Mutating a minibinder against a CHC2-type zinc finger protein

The target is a zinc finger CHC2-type domain-containing protein from Thermodesulfobacteriota.

Target sequence: MKKFPSNELFELRNAIPVEILIQNILRVPCKTSEGVFRFLCPVCNEFQTGINPNVNLVRCFRCERNFNAIDLVMENQGCGFKESVVFLKQLLGNMQ

Starting binder: NRRLLDRVSNILKRNFFAAKTSEERRYWSKAIKDLYENFGPYLSEDERDYSEYAVEEIEDMVEFYEKQEKKAAKKKQ

The two are predicted to dock like this:
């Protein structure tokens, strides 16, 4: 039985560009290197990272992992899936 | 179990993102879905909810990349 509608979760992971989420919301260390936005990977703590805006994902090239907004909140806050959904819902509600 | 699931799923997802064709992406998408189904008895409710969402995201990306392939094929015609 689904606990969350598919369209709700799609909106939660796509409503906020991951660059904005990382830099402005989660306050992850970021820098621009050779014109490219880099963020500190929450798993390996390296800047070998990038963004794929077409699917609103970030990638750590050292870990070879992709993270969406929900994944980023989980790693950054050390919380589970339901807690990350609550976080993003509250964030989007406050932005209204 | 979360660490083990994360390690194996990341390997399969790596193959998914490295894939060059829709056929390969559907193959790895199926493998990821099967992984989460097989881990079902070992997952908490929260982890199970995450796994359902993760499969939906992967399936959405399969559709996205299929559309990109169709666009590329039309350009070459």
């Amino acid at each position: 039985m689904k606990k969350f509608p598919s369209n709700e979760l799609f909106e939660l992971r796509n409503a906020i560009p991951v660059e904005i989420l990382i830099q402005n919301i989660l306050r992850v260390p970021c820098k621009t290197s050779e014109g490219v936005f880099r963020f500190l990977c929450p798993v390996c703590n390296e800047f070998q990272t990038g963004i794929n805006p077409n699917v609103n994902l970030v990638r750590c090239f050292r870990c070879e992992r992709n993270f969406n907004a929900i994944d980023l909140v989980m790693e950054n806050q050390g919380c589970g899936f339901k807690e990350s959904v609550v976080f993003l819902k509250q964030l989007l509600g406050n932005m209204q | 179990n979360r660490r083990l699931l994360d390690r194996v799923s990341n390997i399969l997802k790596r193959n998914f993102f490295a894939a060059k064709t829709s056929e390969e992406r559907r193959y790895w998408s199926k493998a990821i879905k099967d992984l989460y189904e097989n881990f079902g008895p070992y997952l908490s409710e929260d982890e199970r909810d995450y796994s359902e969402y993760a499969v939906e995201e992967i399936e959405d990306m399969v559709e996205f990349y299929e559309k990109q392939e169709k666009k590329a094929a039309k350009k070459k015609q």

All structures and outcomes here are computed predictions, untested by experiment.

The first variant is E45L, in the binder's third helix, where Glu45 forms a salt bridge with target Lys3. Predicted binding is lower than for the starting design, which stays the baseline. Leu45 finds no stable partner, and binder Asp49 also loses its bridge to Lys3. Removing an acid probably weakens the attraction to this lysine-rich patch.

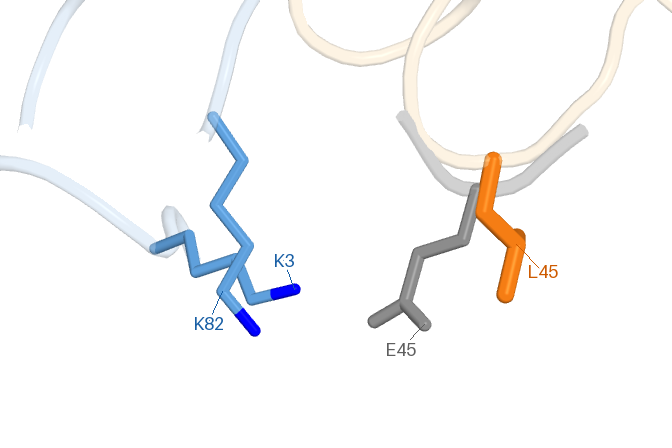
E45L near target Lys3 and Lys82, with the old side chain gray, the new one orange and target residues blue. Here and below, any dashes link polar atoms that lie close in one sampled model; the text follows the consensus of the predictions, so the two can differ.

Consider R14K+D46I. Arg14, in the first helix, pairs with target Glu64, while Asp46, in the third, lies against target Gly80 and Phe81 and hydrogen-bonds to the backbone of Phe81 and Lys82. Predicted affinity falls far below the baseline, with no reliable docking. Lysine keeps the charge, but isoleucine cannot make those hydrogen bonds, so D46I is the likelier cause.

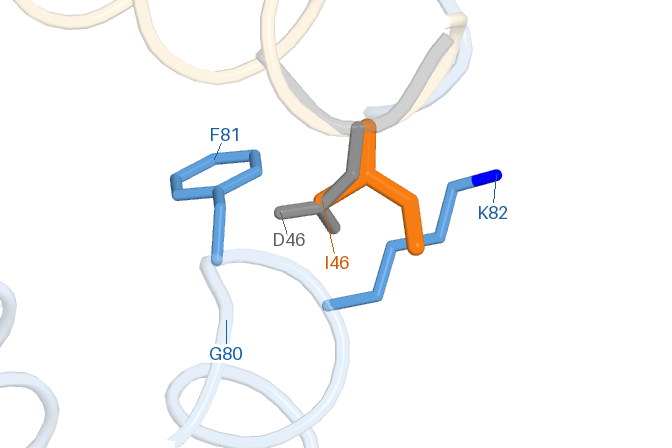
D46I overlaid on the baseline pose, with target Gly80, Phe81 and Lys82.

E57H replaces a third-helix glutamate that touches target Arg13 and hydrogen-bonds to target Asn68. Computationally, this variant binds much more favorably, and it becomes the baseline. His57 keeps the same contacts, while binder Asp6 gains a salt bridge to target Arg65 and binder Asp49 reaches target Phe4. The ring may seat the helix better, though the contacts hardly explain so large a gain.

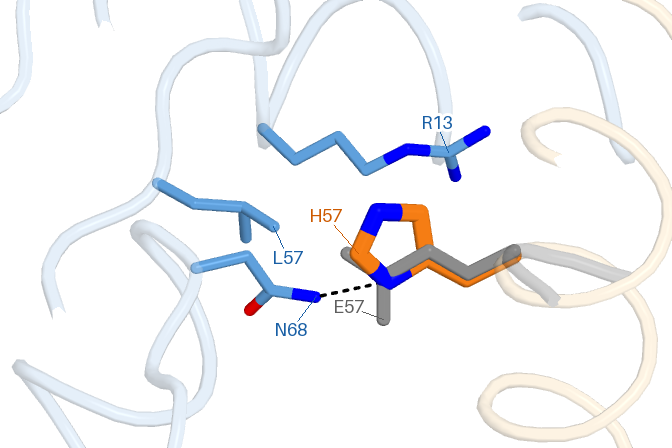
E57H with target Arg13, Leu57 and Asn68.

D46F+Y53D alters the backbone-binding aspartate and Tyr53, which rests against target Leu9, Arg13, Asn68, Ile70 and Phe81 and hydrogen-bonds to Asn68. The variant likely ranks far below the baseline as a binder, and its placement is uncertain. Phenylalanine is bulky and cannot replace the hydrogen bonds of Asp46, which may be enough to explain the loss.

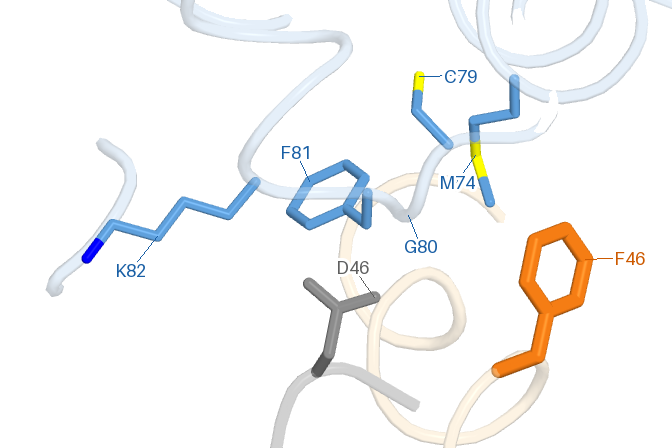
D46F overlaid on the baseline pose, with target Gly80, Phe81 and Lys82.

D46S+D49E changes Asp46 along with Asp49, which bridges to target Lys3 and touches Phe4 and Phe81. Predicted binding is much lower, and no convincing complex forms. Serine may be too short to reach the target backbone and glutamate too long for its site, but the effects cannot be separated.

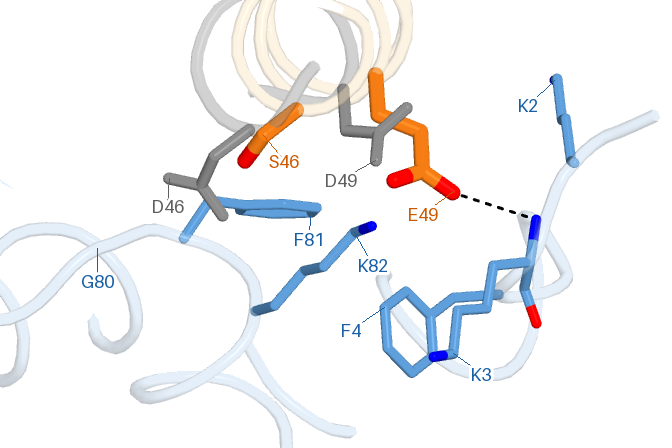
D46S+D49E with target Lys3, Phe4, Gly80, Phe81 and Lys82.

Take E45K+Y50M. Glu45 pairs with target Lys3, while Tyr50 hydrogen-bonds to target Asp71 and lies against Met74 and Phe81. Modelled affinity drops sharply, leaving the binding mode unresolved. Lys45 would put positive charge near the target's lysines, and methionine has no hydroxyl for Asp71. Either could be costly.

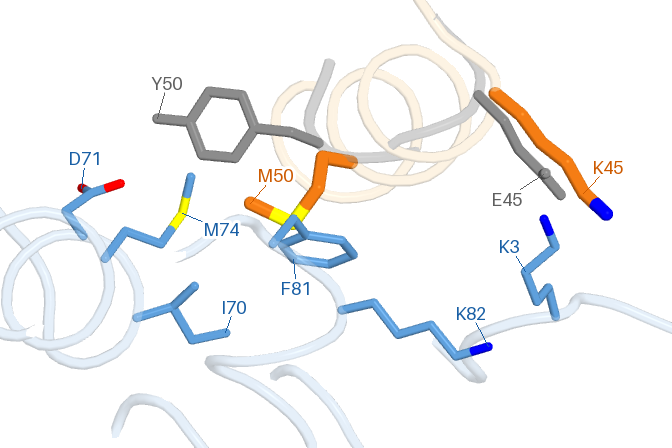
E45K+Y50M overlaid on the baseline pose, with target Lys3, Asp71, Met74 and Phe81.

R14Q+E45Y replaces the binder residues that pair with target Glu64 and Lys3, respectively. In the calculation it binds far less favorably than the baseline and has no dependable orientation. Both replacements are neutral, so the likely cost is losing charge pairing at separate parts of the interface.

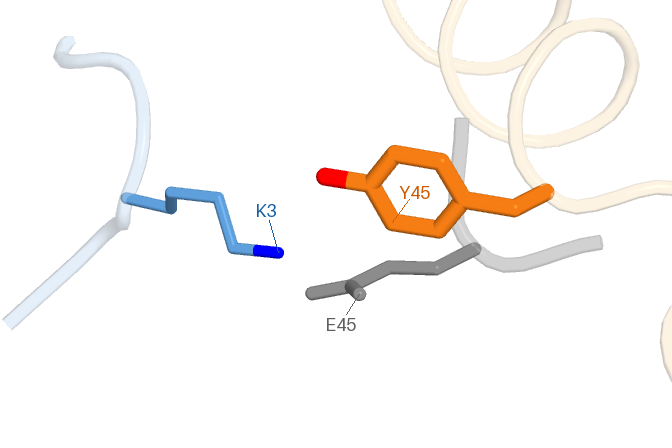
E45Y overlaid on the baseline pose, with target Lys3.

In I32L+S44T+D49E+S51F, only Asp49 starts with steady target contacts, to Lys3, Phe4 and Phe81. This variant likely ranks below the baseline. Glu49 retains only Phe81, and the other new side chains stay off the target. Binder Met61 picks up target Leu57, but binder Asp6 loses its bridge to Arg65. The longer acid seems a poor fit, although the other mutations may contribute.

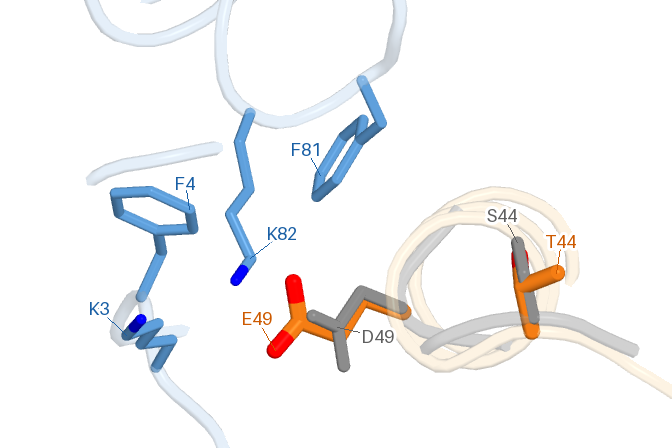
D49E and S44T with target Lys3, Phe4, Phe81 and Lys82.

F17T+D46Y+D49M+D60Y changes Asp46 and Asp49 beside target Phe81, as well as Phe17, which covers target Leu57 and Asn66, and Asp60, which bridges to target Arg13. Predicted binding is far lower, with no trustworthy pose. Aromatic packing, backbone hydrogen bonds and salt bridges are all given up, so no single cause stands out.

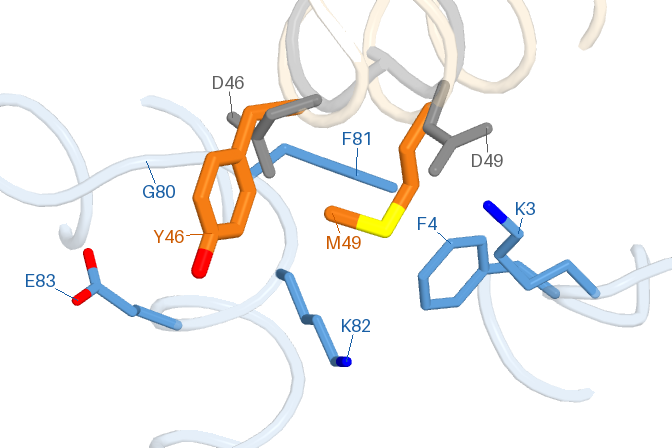
D46Y and D49M overlaid on the baseline pose, with target Lys3, Phe4, Gly80, Phe81 and Lys82.

Now consider E52D+I58L, at third-helix positions with no lasting target contact. Predicted affinity rises, and both mutations join the baseline. Neither new residue engages the target, and binder Tyr53 loses its packing against Asn68 while keeping the hydrogen bond. The contacts do not explain the gain, which may come from within the binder.

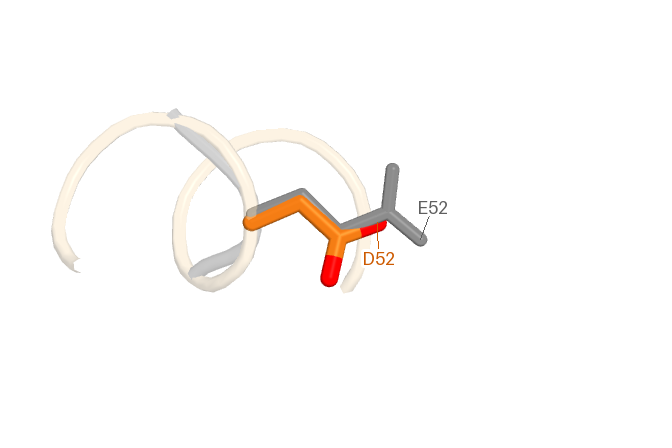
E52D, with no target residue close enough to be drawn.

N10M+D49E+Y53S+F64V involves Asn10, which grazes target Arg65, Asp49 and Tyr53, which both meet target Phe81, and Phe64, which lies on target Asn54 and Val55. Computed binding is much less favorable, and the binder cannot be placed reliably. Serine and valine remove aromatic surface without adding charge pairing, and Glu49 may again fit poorly.

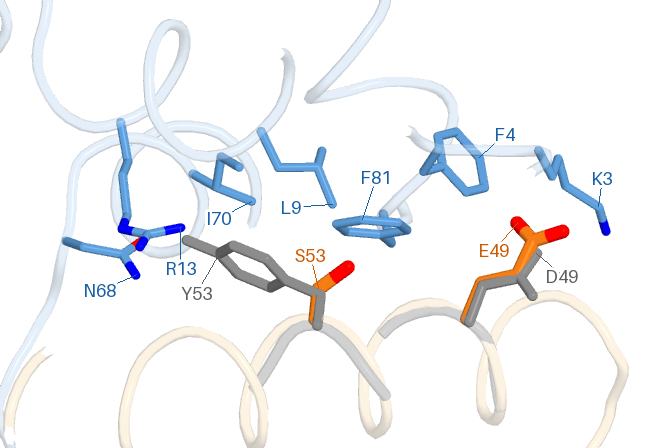
Y53S and D49E overlaid on the baseline pose, with target Lys3, Leu9, Arg13 and Phe81.

Y50W+Y53S replaces both tyrosines next to target Phe81, which hydrogen-bond to target Asp71 and Asn68, respectively. The variant likely ranks well below the baseline, with no settled pose. Tryptophan may crowd the site and miss Asp71, while serine probably offers too little in place of the Tyr53 ring.

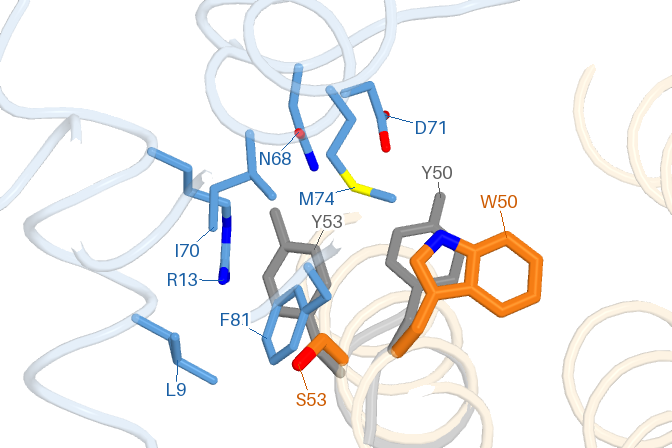
Y50W+Y53S overlaid on the baseline pose, with target Leu9, Asn68, Asp71, Met74 and Phe81.

Next is S29T+D49L+Y53D+F64Y. Ser29 has no steady target partner, Asp49 bridges to target Lys3, Tyr53 spans target Leu9, Arg13, Ile70 and Phe81, and Phe64 touches target Asn54 and Val55. Predicted binding is higher, making this the baseline. Leu49 nestles against Lys3, Phe81 and Lys82, and Asp53 forms a salt bridge with Arg13 while still touching Leu9 and Phe81. Tyr64 keeps Val55, and Thr29 stays clear. Binder Glu45 switches from Lys3 to Lys82, and the Asp6 bridge to Arg65 disappears.

Positions 49 and 53 have in effect traded hydrophobic and acidic roles, which plausibly suits Phe81 and Arg13, though no mutation can be credited alone. Since Asp53 is tolerated here, suspicion for the D46F+Y53D result falls mainly on Phe46.

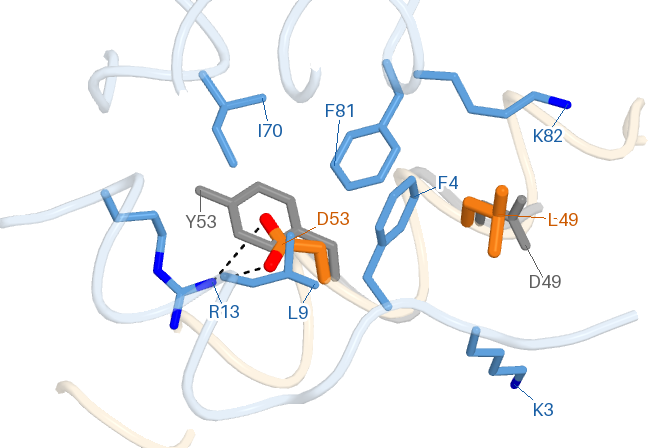
Y53D and D49L with target Lys3, Leu9, Arg13, Phe81 and Lys82.

Consider R2K+D52E+D53E+D60N. Arg2 and Asp52 make no steady target contact, whereas Asp53 and Asp60 both bridge to target Arg13, with Asp60 also touching Phe10. Expected affinity is greatly lowered, and the docking is unreliable. Lengthening one acid and neutralizing the other probably disrupts the pairing with Arg13.

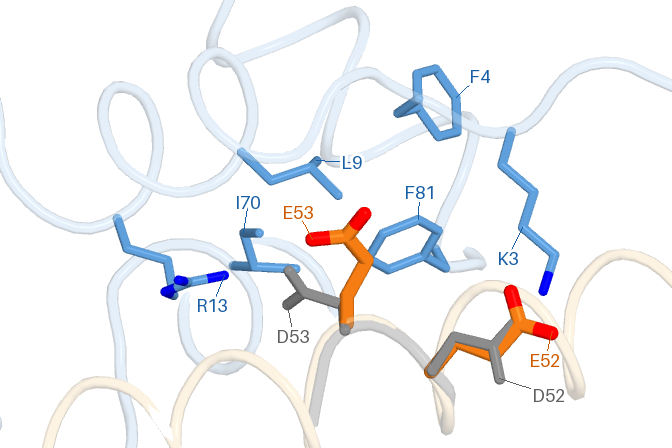
D53E and D52E overlaid on the baseline pose, with target Leu9, Arg13 and Phe81.

G40A+M61L changes Gly40, in the second helix and out of contact, and Met61, which rests on target Leu57. Computationally, it binds more favorably and is carried forward. Leu61 now sits against target Val55, Ala40 makes no contact, and binder Glu56 loses its packing on target Ser6. Leucine may suit this hydrophobic spot, and alanine may stabilize the helix.

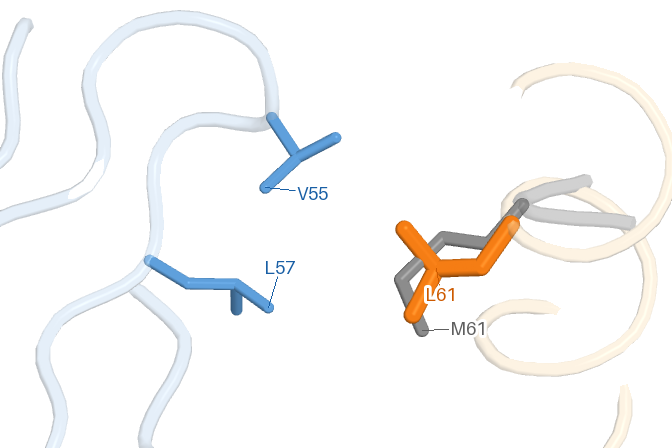
M61L with target Val55 and Leu57.

In N10R+D46T+Y64H+Y65S, Asn10 starts against target Arg65, Asp46 holds the target backbone, and Tyr64 lies on target Val55, which Tyr65 only brushes. The variant likely ranks far below the baseline, with no credible placement. Arg10 could repel Arg65, and threonine is probably a poor substitute for the Asp46 carboxylate.

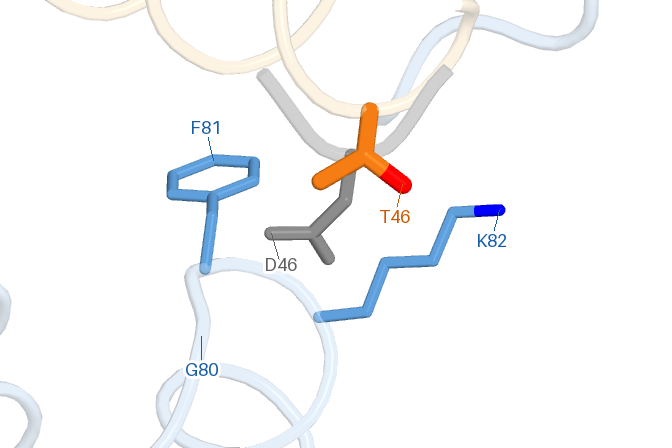
D46T with target Gly80, Phe81 and Lys82.

The best design therefore carries S29T+G40A+D49L+E52D+Y53D+E57H+I58L+M61L+F64Y. It is predicted to bind far better than the start, with a confidently modelled interface.

Final binder: NRRLLDRVSNILKRNFFAAKTSEERRYWTKAIKDLYENFAPYLSEDERLYSDDAVEHLEDLVEYYEKQEKKAAKKKQ

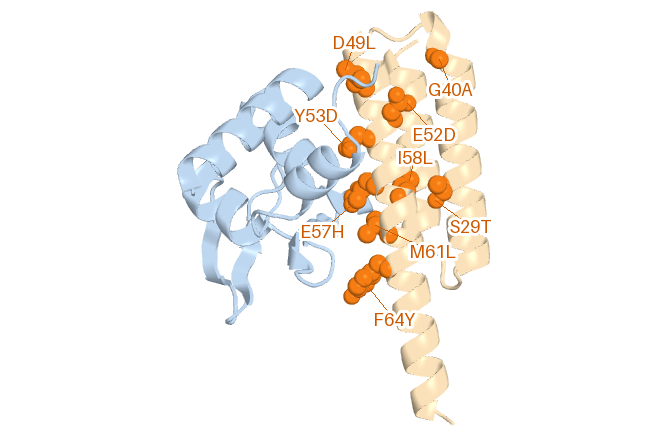
The final complex, with the target pale blue, the binder pale orange and side chains that differ from the start as orange spheres.

The predictions favor an interface carried by the binder's third helix. Around target Phe81, they favor Asp46 for the backbone hydrogen bonds, leucine at 49, and Tyr50 reaching target Asp71. They also favor acids facing the target's basic residues: Glu45 by Lys82, Glu56 by Lys2, and Asp53 and Asp60 by Arg13. Histidine at 57, beside target Arg13 and Asn68, is the only gain isolated to one mutation. Leu61 and Tyr64 cover target Val55, while the first helix supplies Arg14 for target Glu64 and Phe17 for target Leu57 and Asn66.

The predictions argue against removing the acid at 45, replacing Asp46 or Tyr50, putting glutamate at 49, or using serine or glutamate at 53. Every variant lacking Asp46 fares much worse, but each carries other mutations too, and only the warning about Glu45 rests on a mutation tested alone.